Scientist: The target is a DUF3850 domain-containing protein from Ruminococcus.

Target sequence: MKTHNLKLSIDFCDAVLSGEKTFEVRKNDRGFQTGDLIRFIPTDGTSYRSSDGTVREHAKHEISGHTYKITYILNGWGIKNGYVVLGIKEYRQTEEVKHGDWLKPGNDPIDNKQWICSECKGLTETAYYCGHCYYNYCPNCGTRMDGVANG

Starting minibinder: QNPSAKPLEYLIDLKENTLEVVDKQSGQKVVLNADQIRKVLMLVGGLSESELSQMSDYEVVDKFDDMGLEEPKEFGKRMAQMADQIFALAQ

A model of the two together, with the target as the first chain:
């Protein structure tokens, strides 16, 4: 499974993000395979650069926070030689929302601002001393800290 | 520091397959076509002439764009170091 970073015209970003546009027509120059992932880079067809390493985007779009999966690859049928149509679908990690609890570290905690996620065992500190951790999600693994049993 | 390095800005245009390069200090500007961009990639990207001759014009400009996104500081530094040679390609 490979992740492809593909430029996407800003004109199409809303439609792809909404799920209305479920395909991409691309030159088959990157070894696209069904199951590969795509992350889009919004563009107006231009990109400004500076020799100091600054990249100035002409286009920003929410779609850059989303990942897509190639579900189908079509060629032929009047499609220009060397090009393919990629069927795409938004890819989310399987969203079995993990549910967990905040635990206190060890038998003799040194700092009562410390908490451990029941699911990943990651250590987290709160900003204040309090009798329980108010973080609704584990900052390390994203577990929802509501004590609901995982199915 | 390389004393011949010049601070550059450049605009990649994937619709026209061009690269506009500006010397930030002098304001000198050139617009390079895909064949000239192939030569830029030999200078700063380390690609061979045989690799570049097998690529379409779009693929060349797209490759230039991608290399600059992967290593922005190092690629930009090489562009600045080769500025005089890059401007000479437009002659």
């Amino acid at each position: 499974m490979k992740t492809h970073n593909l430029k996407l015209s800003i004109d199409f970003c809303d439609a792809v993000l909404s799920g209305e546009k479920t395909f991409e027509v691309r030159k088959n120059d990157r070894g696209f395979q069904t199951g590969d992932l795509i992350r889009f880079i919004p563009t107006d067809g231009t990109s400004y650069r500076s020799s100091d390493g600054t990249v100035r985007e002409h286009a920003k779009h929410e779609i850059s926070g989303h990942t897509y999966k190639i579900t189908y690859i079509l060629n032929g049928w009047g499609i220009k030689n060397g090009y393919v149509v990629l069927g795409i679908k938004e890819y989310r990690q399987t969203e079995e929302v993990k549910h967990g609890d905040w635990l206190k570290p060890g038998n003799d905690p040194i700092d009562n601002k410390q908490w451990i996620c029941s699911e990943c065992k990651g250590l987290t500190e709160t900003a204040y001393y309090c009798g329980h951790c108010y973080y609704n999600y584990c900052p390390n693994c994203g577990t929802r800290m509501d004590g609901v049993a995982n199915g | 520091q390389n004393p011949s390095a010049k601070p550059l800005e450049y605009l990649i245009d994937l619709k026209e397959n061009t690269l506009e390069v500006v010397d930030k200090q002098s304001g000198q500007k050139v617009v390079l076509n895909a064949d000239q961009i192939r030569k830029v990639l030999m200078l700063v990207g380390g690609l061979s002439e045989s690799e570049l001759s097998q690529m379409s014009d779009y693929e060349v400009v797209d490759k230039f764009d991608d290399m600059g996104l992967e290593e922005p500081k190092e690629f930009g530094k090489r562009m600045a170091q080769m500025a005089d040679q890059i401007f000479a390609l437009a002659q």

Colleague: Every structure and binding effect here is a computer prediction rather than a measurement.

Scientist: What does D62E, in the binder's third helix, do?

Colleague: It is predicted to be harmless, with no real gain. Binder D62 forms a salt bridge with target K7, whereas the longer glutamate only grazes that lysine. The bridge may be dispensable because binder D65 and D66 also pair with K7. The starting design remains the parent, the best so far, on which the next swap is made.

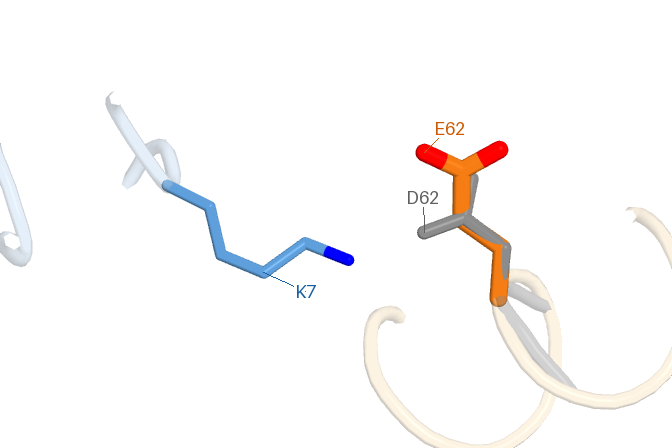
D62E near target K7, with the old binder overlaid on the new pose, the old side chain gray, the new one orange and the target blue. Dashes in these pictures mark polar contacts in a single prediction; the text follows the consensus of the predictions, so the two can differ.

Scientist: And I12R, in the binder's first strand?

Colleague: That swap is computed to be unfavorable. Binder I12 pairs its backbone with target S47 and rests its side chain against target R49. With arginine, the binder has no reliable placement, possibly because a positive charge now sits beside R49. The parent stays.

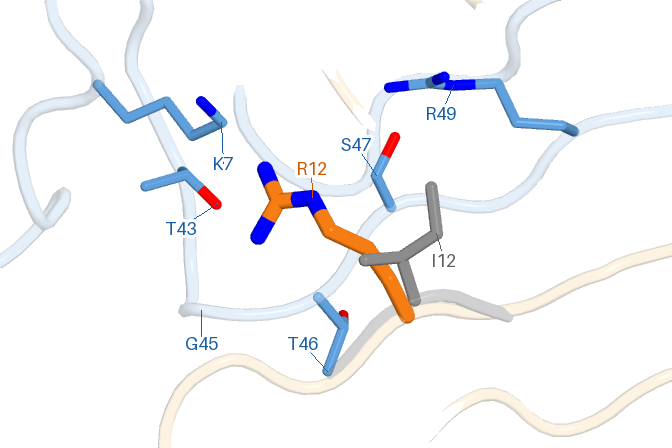
I12R overlaid on the parent's pose, with target residues including K7, S47 and R49.

Scientist: What about I12F?

Colleague: It is predicted to be harmful, so isoleucine stays. Phenylalanine keeps the backbone hydrogen bond and the R49 contact, and both it and binder L11 gain packing against target S47. These contacts don't explain the loss.

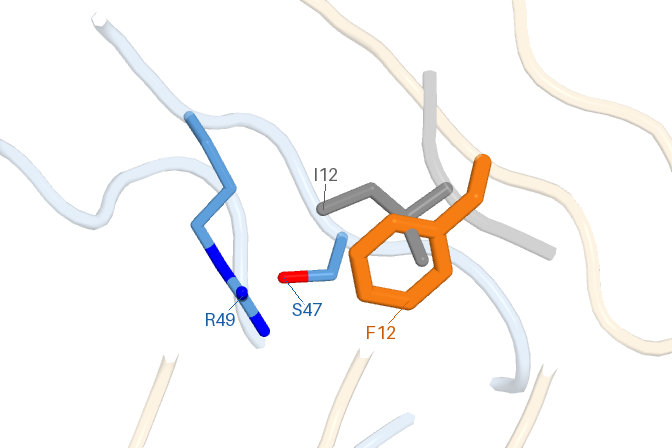
I12F with target S47 and R49.

Scientist: The next step combines P7E, in the loop before that strand, with D13Q, in the strand itself. How does it fare?

Colleague: The pair is computed to be favorable, and both swaps enter the parent. Binder position 7 only brushes target S51, before and after. Binder D13 lies against target T46, while Q13 just skims G45 and T46. Elsewhere, binder L69 gains packing with target K7 and I41, and binder D65 comes near the like-charged target E57. The added packing may help, but neither swap can be credited alone.

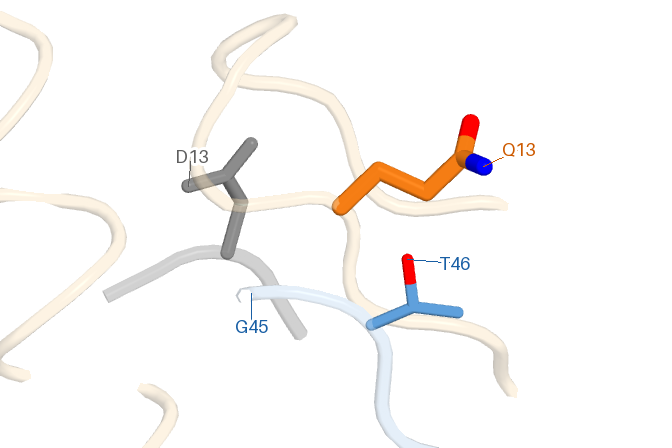
D13Q with target G45 and T46.

Scientist: What happens with L11P and I12A together in the strand?

Colleague: They are predicted to be very harmful and are dropped. In the parent, binder L11 leans on target Y48 and binder I12 on target R49. With both replaced, no dependable bound arrangement emerges, and this step cannot separate their effects.

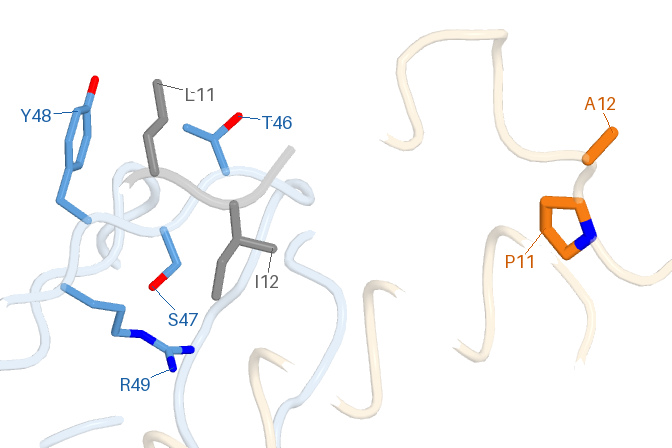
L11P and I12A overlaid on the parent's pose, with target T46, S47, Y48 and R49.

Scientist: And I12A alone?

Colleague: It is computed to be strongly unfavorable, and the parent stands. Again the binder's placement is uncertain. Alanine can make the same backbone bonds as isoleucine, so the likely loss is nonpolar bulk against the long stem of target R49. Since arginine and phenylalanine also fall short, shape seems to matter along with size.

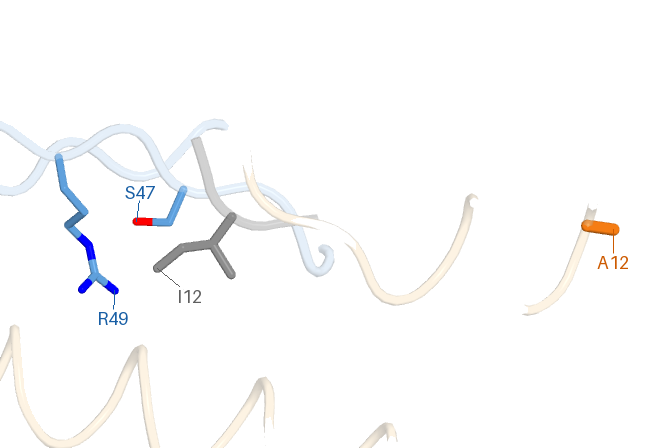
I12A overlaid on the parent's pose, with target S47 and R49.

Scientist: And L11P alone?

Colleague: Proline is predicted to be harmful and isn't kept. Packing against target Y48 disappears, leaving faint contact with S47 and R49, although binder Y10 and Q13 gain packing with target S51 and T46, respectively. Proline also lacks a backbone NH and generally fits strands poorly, which may add to the cost.

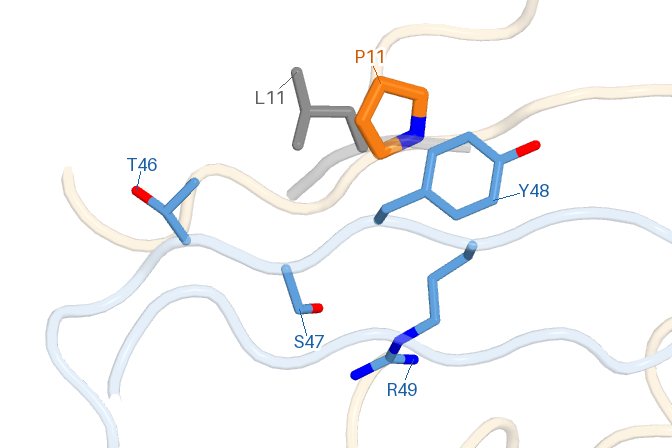
L11P with target T46, S47, Y48 and R49.

Scientist: What about P3V, in the binder's opening loop, combined with I12A?

Colleague: This step is computed to be highly unfavorable, so neither swap is kept. Binder position 3 has no lasting target contact either way. A12 retains the backbone bond to target S47 but loses R49. The binder shifts, its L69 leaving target K7 and V55, while its L8 and E9 gain hydrogen bonds to target S50 and Y48. I12A does similar damage alone, so it probably accounts for the result.

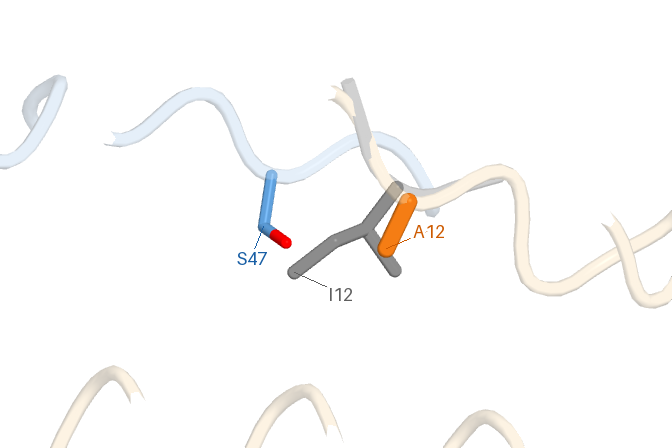
I12A with target S47, the old binder overlaid on the new pose.

Scientist: How does G76D, in the binder's fourth helix, turn out?

Colleague: It is predicted to be harmful, and glycine stays. G76 hardly reaches target S51, whereas aspartate presses against it. Binder I12 trades its packing with target R49 for S47, binder L69 loses target V55, and binder D65 gains a hydrogen bond to S47. A side chain here may nudge the binder out of a better fit.

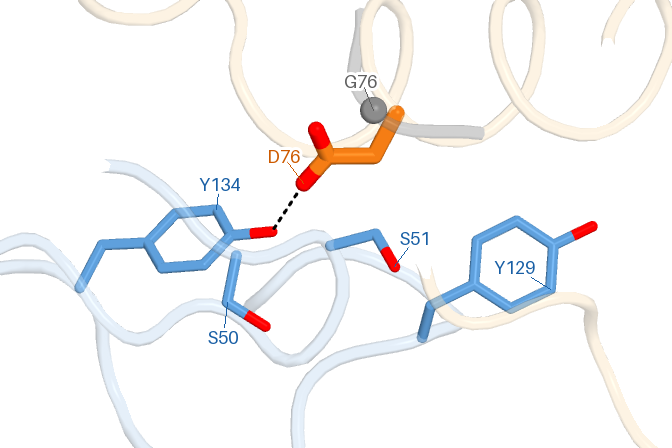
G76D with target S50, S51, Y129 and Y134, the old binder overlaid on the new pose.

Scientist: What does D65S do in the third helix?

Colleague: That swap is predicted to be helpful and joins the parent. Binder D65 forms salt bridges with target K7 and R49 but also lies near the negative target E57. Serine gives up those bridges and the K7 packing, keeps the backbone hydrogen bond to R49, and also hydrogen-bonds to it through its side chain. Relief from repulsion plausibly outweighs the lost charge pairs.

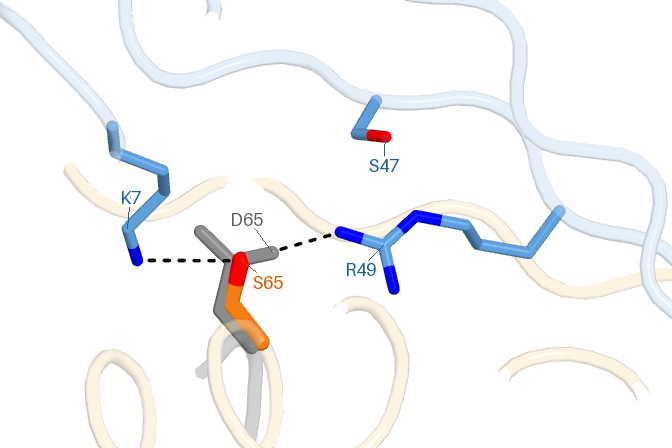
D65S with target K7, S47 and R49.

Scientist: How does L11P fare on this parent?

Colleague: Here it is computed to be strongly unfavorable, a larger setback than before, and is discarded. The binder finds no trustworthy placement. Losing leucine's contact with target Y48 remains a likely cause, but the contacts don't show why the penalty grows.

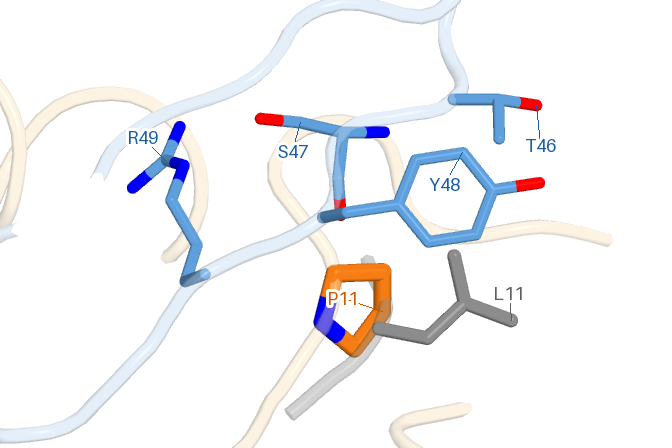
L11P overlaid on the parent's pose, with target T46, S47, Y48 and R49.

Scientist: And L11E?

Colleague: Glutamate is predicted to be very harmful, so the parent is unchanged. The bound arrangement is again unresolved. A charged group is presumably a poor substitute for leucine against the aromatic ring of target Y48.

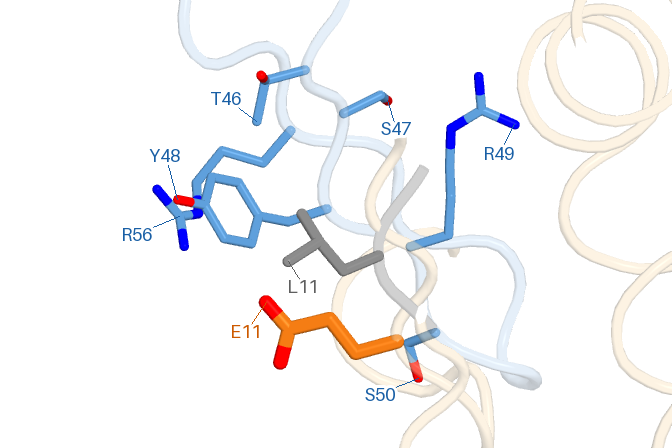
L11E overlaid on the parent's pose, with target T46 through S50 and R56.

Scientist: What about L11F?

Colleague: It is computed to be unfavorable, and leucine stays. Phenylalanine still sits against target Y48, binder E9 gains packing and a hydrogen bond with that tyrosine, and binder Q13 bonds to target T46. The contacts offer no clear explanation, though leucine's shape may simply fit better.

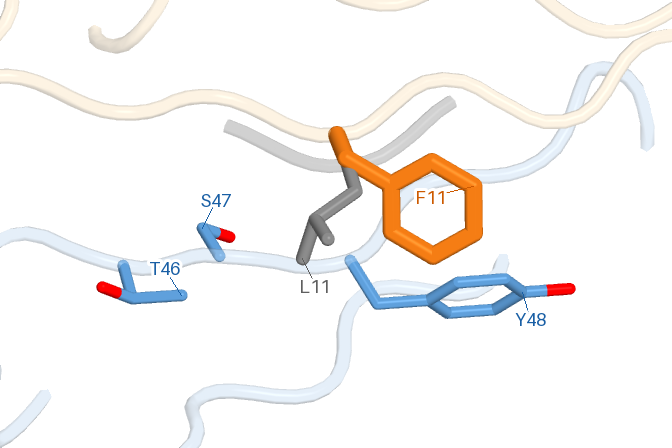
L11F with target T46, S47 and Y48.

Scientist: What comes of G76T in the fourth helix?

Colleague: It is predicted to be very harmful and isn't carried forward. Threonine packs against target S51, binder I12 picks up packing with target S47, and binder Y10 loses its contact with target S50. Charged and neutral replacements both do worse than glycine, which suggests a shortage of room.

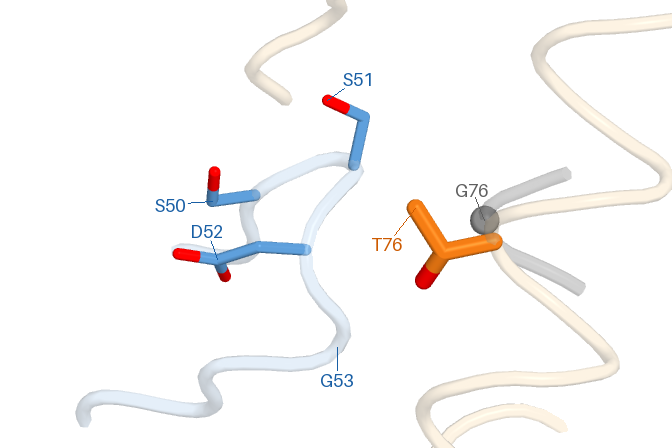
G76T with target S50, S51, D52 and G53.

Scientist: And E70D, in the third helix?

Colleague: This swap is computed to be favorable and gives the new parent. Both acids form a salt bridge with target R30, so the type of contact doesn't explain the gain. The shorter aspartate might give up less flexibility in making the same pair.

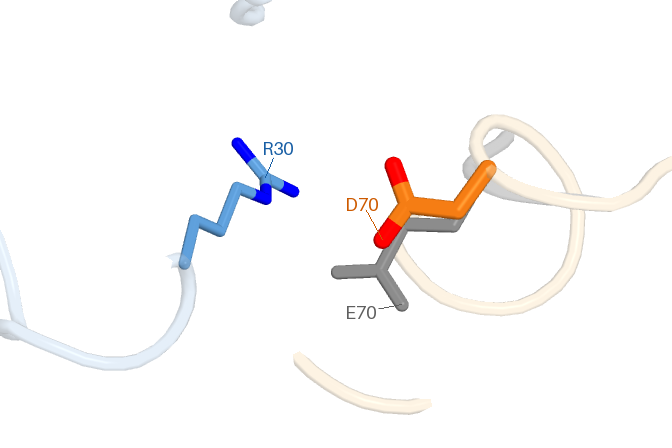
E70D with target R30.

Scientist: Which design is best overall?

Colleague: The one carrying P7E, D13Q, D65S and E70D. It is computed to be far more favorable than the start, and its interface is modelled with confidence.

Its sequence: QNPSAKELEYLIQLKENTLEVVDKQSGQKVVLNADQIRKVLMLVGGLSESELSQMSDYEVVDKFSDMGLDEPKEFGKRMAQMADQIFALAQ

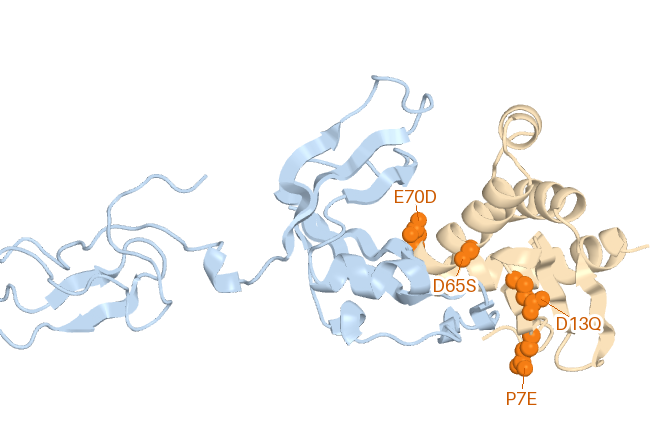
The final complex, with the target pale blue, the binder pale orange and the side chains that differ from the start as orange spheres.

Scientist: So what does this target want from a binder?

Colleague: The predictions favor a strand that pairs with the target's backbone, joining binder L8, Y10, I12 and the adjoining L14 to target S51, R49, S47 and G45. Medium-sized, branched nonpolar side chains do best at its center, with leucine at 11 against target Y48 and isoleucine at 12 against target R49.

On the binder's third helix, L69 supplies nonpolar contact with target K7, I41, R49 and V55. Acids meet the target's positive charges: D62 and D66 pair with K7, and D66 and D70 with R30. Aspartate is preferred over glutamate at binder position 70, while 65 does better as a small, neutral hydrogen-bonding serine than as an acid near target E57. In the fourth helix, binder P72 rests on target G53, and glycine is favored at 76, beside target S51.

The predictions argue against proline, glutamate or phenylalanine at binder position 11, alanine, arginine or phenylalanine at 12, and added bulk at 76, even where such swaps create new contacts.